The target is a DUF3168 domain-containing protein: MDMFKITTEVRALLLDNPNIVSLIEDKIFPVIAPESTEGDFITYQRDGYKQVYTKYGVADQIPYVNVVAVSDDYNRNQELAVLIYDTLSGDFRNPDIHIQLEDSTEDFIDGKFIQILQFSIQQK

The starting binder is a nanobody (VHH): QLQLVESGGGLVQAGGSLRLSCTASGSTSRMGWFRQGPGKEREFVAYINLGGGIIYYADSVKGRFTISRDNAKNTLYLQMNSLKSEDTAVYYCAAFSDDPYASLVWGKGTRVTVSS

This is the structural model for those sequences.
């Protein structure tokens, strides 16, 4: 599996959650949303890549993906963040991966509330 | 370019049934039904993934509507039973793309009118 392309799998997982689709339809974009985007949306971006070492060398390689919920309402923004967390946390098959939340922050940019969730993704 | 054509709408009395169909011009992935009632925003009705293993319904239609698909025919179905006046709407078929920059593909809609 090409870990640089793992974000395609992240988007697929989000689309497979009907609770997300019912709120934002297909508004799940890599890196930046189109300027015309209205309402709540999600962006995602690979934002880090670490190697795990032992005394015998590189043991694992771990991409980090930021998944960002954007809303004009704080409560809806938190609800969307919870959905992202619940959707992406855990073990998955095809590809066989483990996704774990590593950090979460809030922000407010250009009149929008933002939840930034950083996940690590490990191949099992 | 993918095109979706709905059919099966019409006038039906409350308590009756209708079956909507949506034929796609090519291969599709995740699909759904949405509807827009008079003076209302478009709302979600039902959703199905490619394999049929993930199916979801809006609370207002659960137990009365059934979504299904026949991938050999590129056709999505919505069986609507026990119809109520509040089900009156234009029903839209939607296809989700694996390409994040490709917009949802919408059909032109089929009108369902439920009379009392």
């Amino acid at each position: 599996m090409d870990m640089f392309k793992i974000t395609t799998e992240v988007r697929a997982l989000l689309l497979d959650n009907p609770n997300i689709v019912s709120l934002i339809e297909d508004k799940i974009f890599p890196v930046i949303a189109p300027e015309s985007t209205e309402g709540d949306f999600i962006t995602y971006q690979r934002d880090g890549y670490k190697q795990v070492y032992t005394k015998y060398g590189v043991a694992d390689q771990i991409p980090y993906v930021n998944v960002v919920a954007v809303s004009d309402d704080y409560n809806r923004n938190q609800e969307l963040a919870v959905l992202i967390y619940d959707t992406l946390s855990g073990d998955f098959r095809n590809p066989d991966i483990h996704i774990q939340l590593e950090d979460s922050t809030e922000d407010f940019i250009d009149g929008k509330f933002i939840q930034i969730l950083q996940f690590s993704i490990q191949q099992k | 370019q993918l095109q979706l054509v709905e059919s099966g709408g019409g006038l039906v009395q409350a308590g009756g049934s209708l079956r909507l169909s949506c034929t796609a011009s090519g291969s599709t992935s995740r699909m759904g039904w949405f509807r827009q009632g008079p003076g209302k925003e478009r709302e979600f009705v039902a959703y199905i993934n490619l394999g049929g293993g993930i199916i979801y319904y809006a609370d207002s239609v659960k137990g009365r509507f059934t979504i299904s698909r026949d991938n050999a025919k590129n056709t999505l179905y919505l069986q609507m039973n026990s119809l109520k006046s509040e089900d009156t709407a234009v029903y839209y078929c939607a296809a989700f793309s694996d390409d994040p920059y490709a917009s949802l593909v919408w059909g032109k809609g089929t009108r369902v009118t439920v009379s009392s």

The site centres on a helical stretch of the target bearing Thr8, Arg11, Ala12, Leu15, Asp16, Pro18, Asn19, Val21 and Ser22. Target loops add Asn17, Glu25 and Asp26, and strands add Ile28, Phe29, Pro30 and Tyr44. The surface thus mixes hydrophobic side chains with charged ones.

At the start, binder Arg30 forms a salt bridge with target Asp16, and binder Tyr47 hydrogen-bonds to the backbone of target Leu15. In the binder's CDR3 loop, Phe96 and Leu104 lie against target Glu25 and Asp26, while the same loop's Pro100 and Tyr101 meet target Pro30. Numbering is sequential along each chain, with no antibody scheme, and every replacement is in the binder. All structures and outcomes here come from prediction, and none from measurement.

The first candidate is Ile54→Arg, at a position that rests against target Asp16. The calculation rates it about level with the starting design, which is kept. Arg54 forms a salt bridge with that aspartate, but the cost of taking both charges out of water may cancel the benefit.

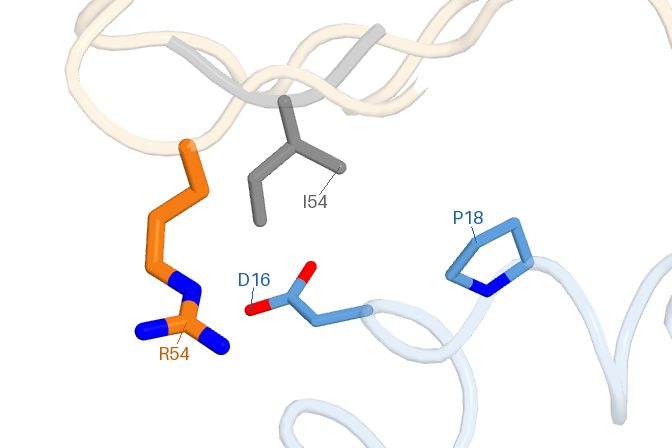
Ile54→Arg, with the old side chain in gray, the new one in orange, and target Asp16 and Pro18 in blue. Dashes in these pictures mark polar contacts in a single prediction; some don't hold up in repeat predictions, and the text doesn't count them.

Ile54→His puts an imidazole in place of the same contact with target Asp16. Again there is no appreciable change in silico, and isoleucine stays. His54 only grazes the aspartate, while binder Arg30 gains a hydrogen bond to the backbone of target Ala12. Position 54 seems to contribute little.

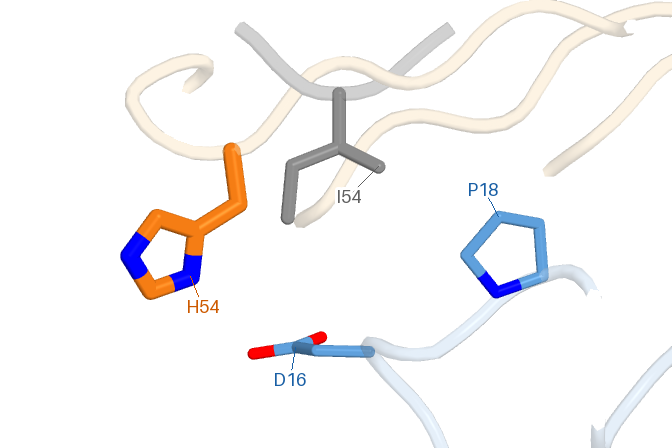
Ile54→His beside target Asp16 and Pro18.

Asp98→Ala removes a CDR3 carboxylate that only brushes target Arg11. This candidate is strongly favored by the calculation and becomes the best design so far. Ala98 has no lasting target contact, but the interface shifts. Binder Arg30 now hydrogen-bonds to the backbone of target Ala12 and lies against target Asp16, and binder Phe34 meets target Ser22. Binder Phe44, Tyr47 and Ile54 lose their packing with target Ser22, Val21 and Asp16, respectively. The benefit is probably indirect, perhaps through loop shape and the way the nanobody sits.

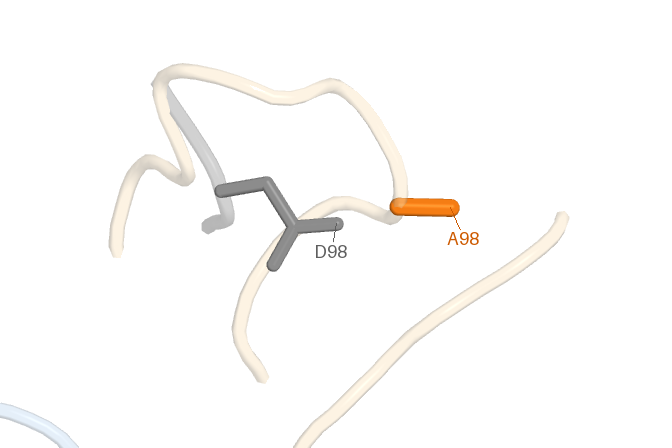
Asp98→Ala, with the old binder laid onto the new pose and no target residue near enough to draw.

With Ala98 in place, Tyr56→Arg exchanges a ring that leans on target Pro18. The calculation has no clear preference, so tyrosine is retained. Arg56 leans on the same proline, suggesting that a long side chain can stand in for the ring. Binder Ile54 regains target Asp16, while binder Tyr101 loses contacts with target Ile28 and Pro30.

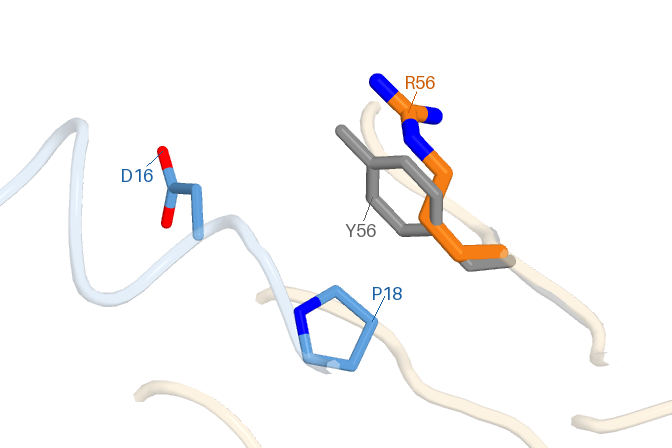
Tyr56→Arg near target Asp16 and Pro18.

Arg30→Asn shortens a residue that bonds to the target's Ala12 backbone, packs along its Leu15 and Asp16, and pairs with that aspartate's charge. The candidate underperforms by a wide margin in silico. Asn30 hydrogen-bonds to target Asp16 and the Leu15 backbone, but the salt bridge and packing are gone, and CDR3 contacts rearrange. Arginine's combination of reach and charge is probably what suits this spot.

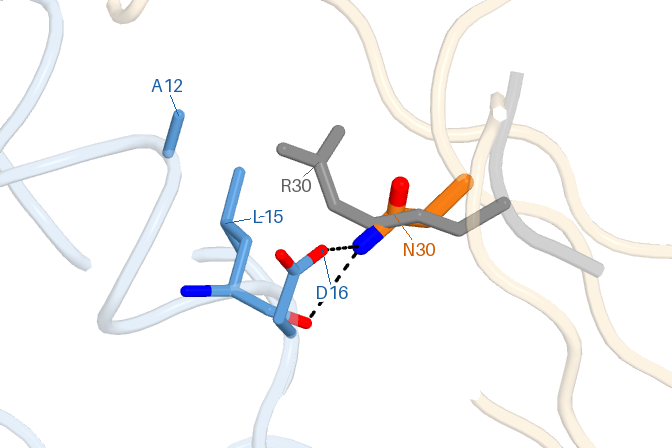
Arg30→Asn with target Ala12, Leu15 and Asp16.

Leu104→His alters a residue that lies against target Glu25 and Asp26 and bonds to the latter through its own backbone. The calculation strongly disfavors it. No reliable binding arrangement emerges, so new contacts cannot be read. Leucine may supply a fit that a polar ring cannot, even beside acidic residues.

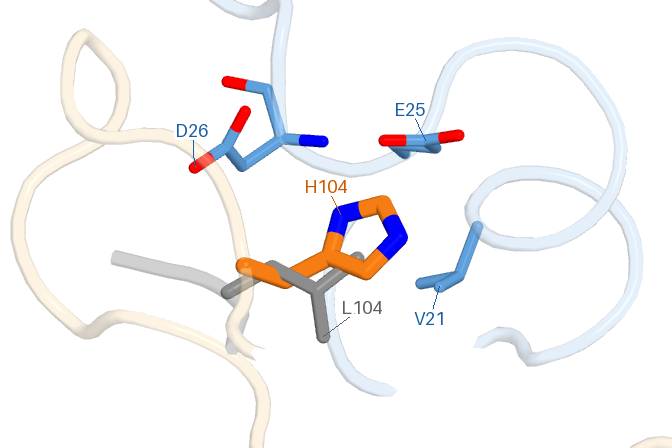
Leu104→His laid onto the earlier pose, with target Val21, Glu25 and Asp26.

Ser97→Ala + Ala98→Glu + Ala102→Gly + Ser103→Pro reworks CDR3. Beforehand, binder positions 97 and 98 have no persistent contact, the backbone at 102 bonds to target Arg11, and 103 skims target Asp26. The result is roughly a tie in silico, and the set is not kept. Gly102 loses its bond, but binder Pro100 makes a backbone bond to target Arg11, possibly compensating. Binder Tyr101 trades target Ile28 and Pro30 for a hydrogen bond to target Thr8. That glutamate is tolerated at 98 here suggests the earlier gain was not simply a matter of removing charge.

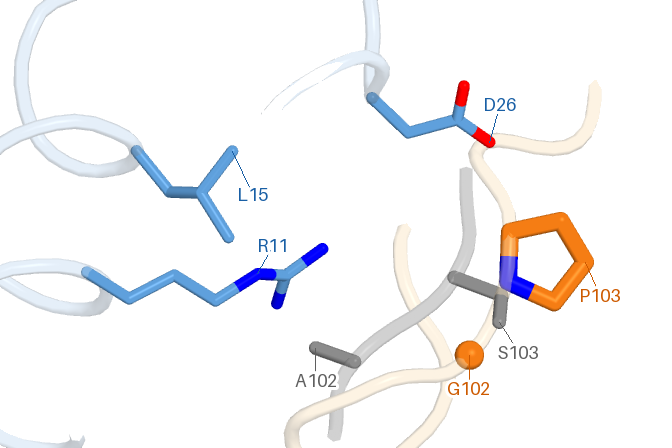
Ala102→Gly + Ser103→Pro with target Arg11, Leu15 and Asp26.

Ala102→Pro changes only the residue whose backbone bonds to target Arg11. It outperforms its parent in silico, so the best design so far now carries Ala98 and Pro102. The proline keeps that bond and adds packing against target Leu15. Its ring restricts backbone rotation, so it may steady the loop while covering a hydrophobic side chain.

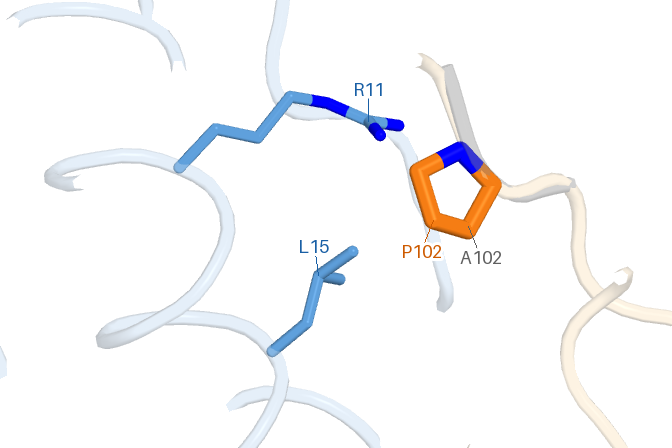
Ala102→Pro beside target Arg11 and Leu15.

Ser103→Arg introduces a positive charge where serine lightly touches target Asp26. The predicted standing hardly moves, and serine remains. Arg103 also makes only glancing contact: an opposite charge nearby does not guarantee a salt bridge.

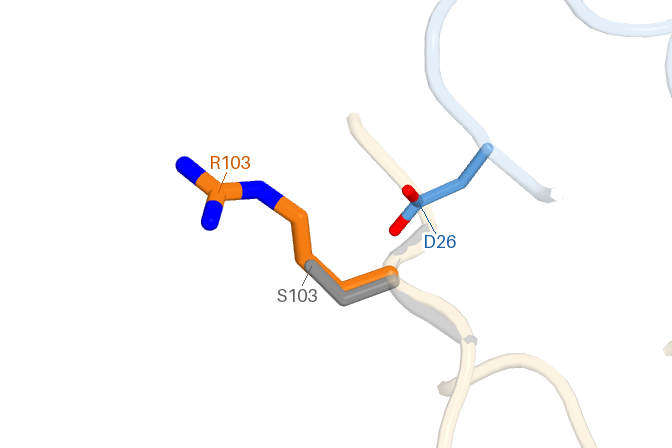
Ser103→Arg beside target Asp26.

Next comes Tyr47→Val + Pro100→Ser + Tyr101→Gln + Pro102→Gln. Binder Tyr47 bonds to the target's Leu15 backbone and covers its Asp16 and Pro18. Binder Pro100 grazes target Thr8, while the following tyrosine and proline together engage target Arg11, Leu15, Ile28 and Pro30. The combination is heavily disfavored by the calculation, and the model cannot place it with confidence. Losing aromatic surface and loop rigidity is a plausible cause, though no single replacement can be blamed.

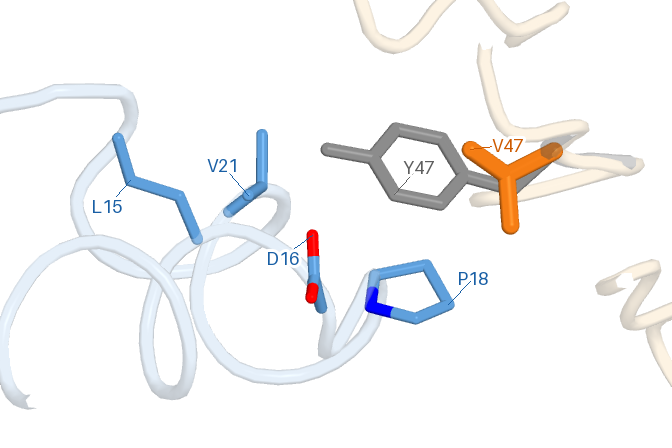
Tyr47→Val laid onto the earlier pose, with target Leu15, Asp16, Pro18 and Val21.

Pro102→Gly removes the ring that meets target Leu15, at the residue bonded to target Arg11. In silico, it falls far below the best design so far. Gly102 scarcely reaches the arginine, and binder Tyr101 loses its hold on target Arg11, Ile28 and Pro30. A more flexible backbone probably unsettles the neighboring tyrosine, and unlike in the earlier glycine candidate, no substitute bonds appear.

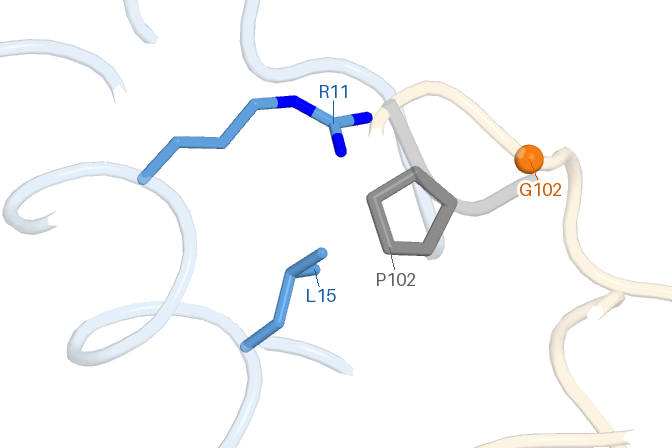
Pro102→Gly with target Arg11 and Leu15.

Pro102→Trp puts a large aromatic group at the same contact with target Arg11 and Leu15. This too is strongly disfavored by the calculation. Trp102 lies against target Ala12 and Leu15 but lacks the backbone bond to target Arg11. Binder Tyr101 takes up such a bond while losing its former contacts. Added bulk apparently cannot replace the loop geometry that proline supports.

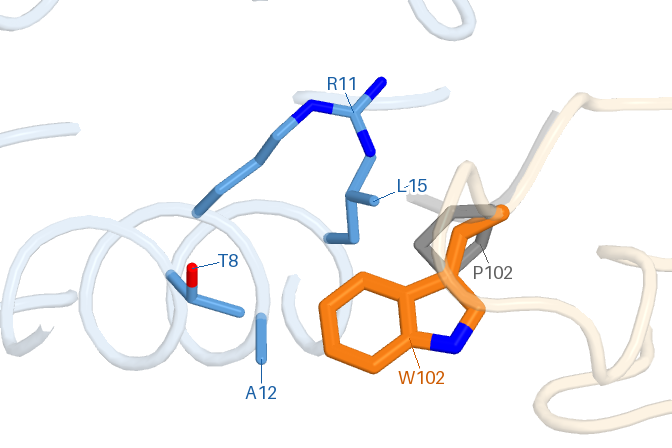
Pro102→Trp among target Thr8, Arg11, Ala12 and Leu15.

Phe96→Val shrinks a side chain that spans target Leu15, Val21 and Asp26. The candidate greatly underperforms in silico and yields no dependable model of the complex. Valine is hydrophobic too, but is probably too short to cover this patch.

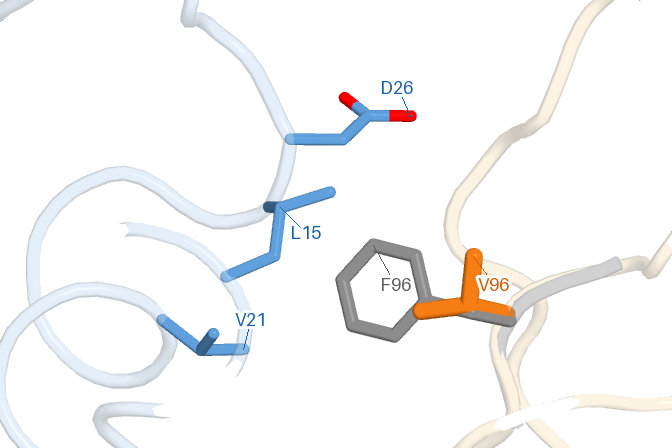
Phe96→Val laid onto the earlier pose, with target Leu15, Val21 and Asp26.

In Gly51→Tyr + Pro100→Asp + Pro102→Gly + Ser103→Gly, only the proline at 102 starts with firm contacts, to target Arg11 and Leu15. The calculation disfavors the set by a large margin. Binder Tyr51 and Gly102 make no stable contact, its Asp100 and Gly103 merely brush the target, and its Tyr101 lets go of target Arg11, Ile28 and Pro30. The pattern resembles Pro102→Gly alone, which could be enough to explain it.

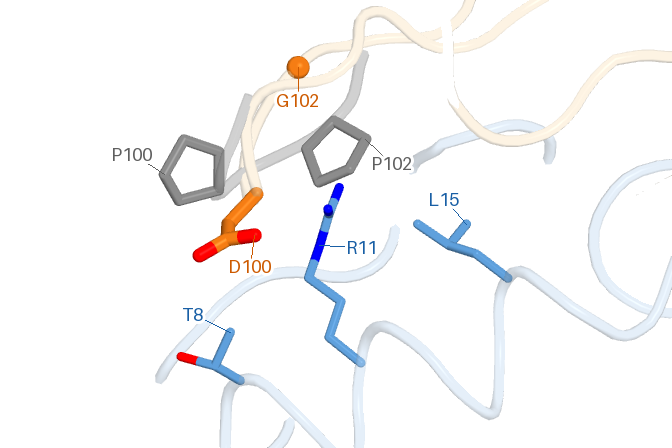
Pro102→Gly + Pro100→Asp with target Thr8, Arg11 and Leu15.

Arg30→Tyr + Pro100→Ile + Tyr101→Val + Pro102→Gln changes both the salt-bridge partner of target Asp16 and the loop segment facing target Arg11, Leu15, Ile28 and Pro30. It underperforms severely in silico, and its placement on the target is uncertain. Positions 30 and 102 have each proved sensitive alone, so several losses may be adding up.

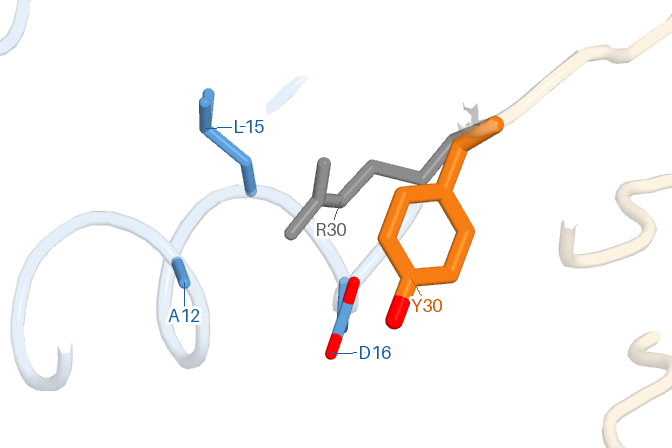
Arg30→Tyr laid onto the earlier pose, with target Ala12, Leu15 and Asp16.

Phe96→Asn swaps the ring over target Leu15, Val21 and Asp26 for a small amide. The calculation strongly disfavors the replacement and finds no convincing bound arrangement. Since both valine and asparagine fare poorly, the ring's size and shape probably matter beyond hydrophobicity alone.

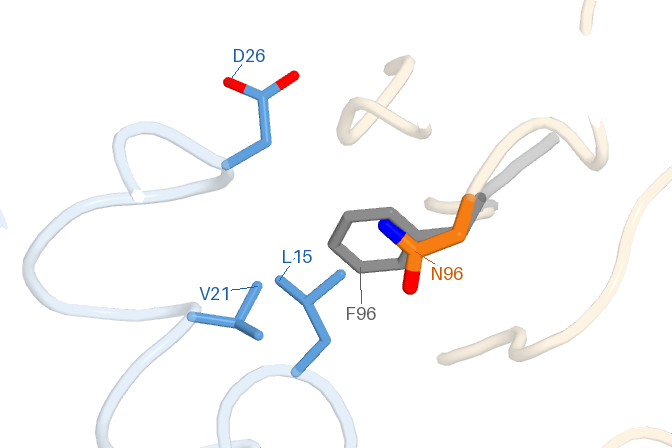
Phe96→Asn overlaid on the earlier pose, beside target Leu15, Val21 and Asp26.

Tyr101→Ile replaces a residue that rests on target Arg11 and Pro30 and hydrogen-bonds to the backbone of target Ile28. It underperforms in silico, though less sharply than the replacements at 96. Ile101 keeps only the packing with the arginine, and binder Arg30 adds packing with target Ala12. Tyrosine's length and hydroxyl likely let it reach the target's strand residues.

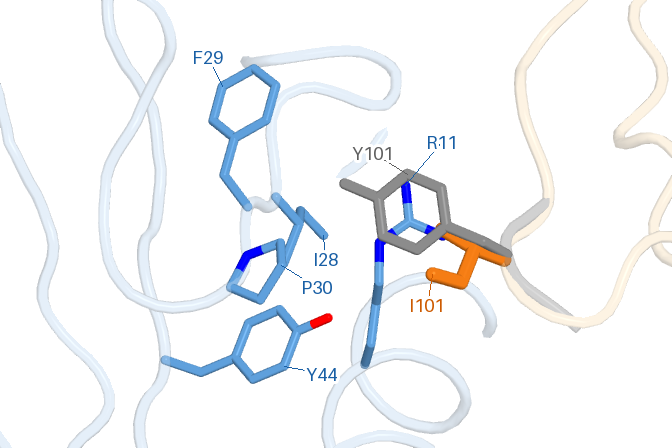
Tyr101→Ile with target Arg11, Ile28, Phe29, Pro30 and Tyr44.

Tyr56→Asn + Phe96→Tyr + Pro102→Arg + Ser103→Gly alters residues that between them touch target Arg11, Leu15, Pro18, Val21 and Asp26. This candidate is heavily disfavored by the calculation, with no trustworthy structure to inspect. Positions 96 and 102 are the likeliest causes, but the effect of tyrosine at 96 cannot be separated from the rest.

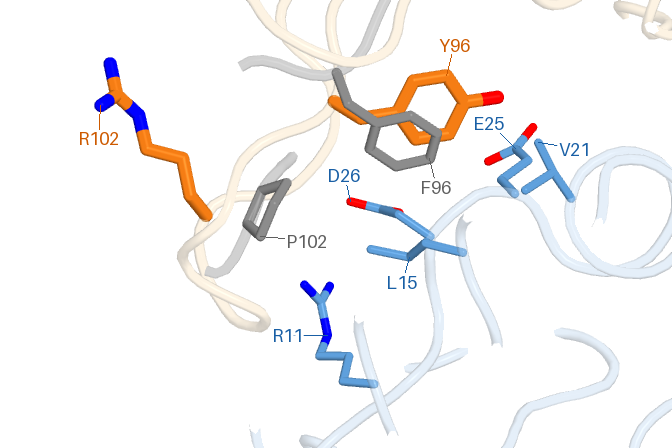
Phe96→Tyr + Pro102→Arg laid onto the earlier pose, with target Arg11, Leu15, Val21, Glu25 and Asp26.

In Gly52→Thr + Tyr56→Lys + Pro100→Asp + Ser103→Glu, the old glycine has no lasting contact, the tyrosine leans on target Pro18, and the proline and serine skim target Thr8 and Asp26, respectively. The set is favored by the calculation and is carried forward. Lys56 keeps the packing with target Pro18 and adds a hydrogen bond to the backbone of target Asp16, while the other new residues touch little or nothing. Elsewhere, binder Phe34 gains packing with target Val21, and binder Asn49 bonds to target Asp16. Lysine's hydrocarbon stem and amino tip may suit this spot, but no candidate isolates it, and arginine there made little difference.

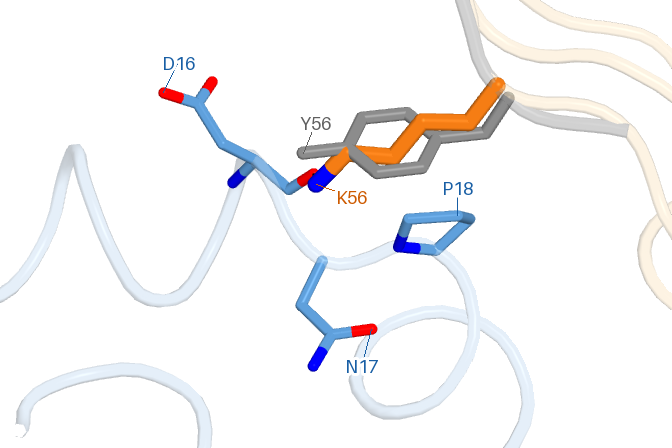
Tyr56→Lys with target Asp16, Asn17 and Pro18.

The best design overall carries Gly52→Thr + Tyr56→Lys + Asp98→Ala + Pro100→Asp + Ala102→Pro + Ser103→Glu. It far outperforms the start in silico, and its interface is predicted with confidence.

Its sequence is: QLQLVESGGGLVQAGGSLRLSCTASGSTSRMGWFRQGPGKEREFVAYINLGTGIIKYADSVKGRFTISRDNAKNTLYLQMNSLKSEDTAVYYCAAFSADDYPELVWGKGTRVTVSS

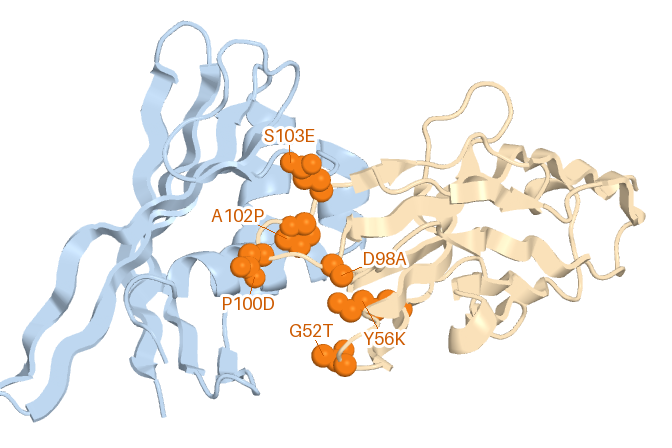
The whole final complex, with the target in pale blue, the binder in pale orange, and side chains that differ from the start as orange spheres.

Against this target, the predictions favor a binder that covers the hydrophobic patch at target Leu15 and Val21 and bonds to the polar groups around it. Binder Phe96 supplies an aromatic ring for the patch, binder Arg30 a long, positive side chain for target Asp16, and binder Leu104 an aliphatic surface for target Glu25 and Asp26. Binder Tyr101 reaches from target Arg11 to Ile28 and Pro30, apparently helped by a compact, rigid proline at 102. Binder Tyr47 also bonds to the target helix, though it is never tested alone.

The calculation prefers alanine to aspartate at binder position 98 and accepts tyrosine, arginine or, in combination, lysine at 56 against target Pro18. Binder positions 54 and 103 leave room for variation. The predictions argue against small side chains at 96, asparagine at 30, histidine at 104, isoleucine at 101, and either glycine or bulky tryptophan in place of the proline at 102.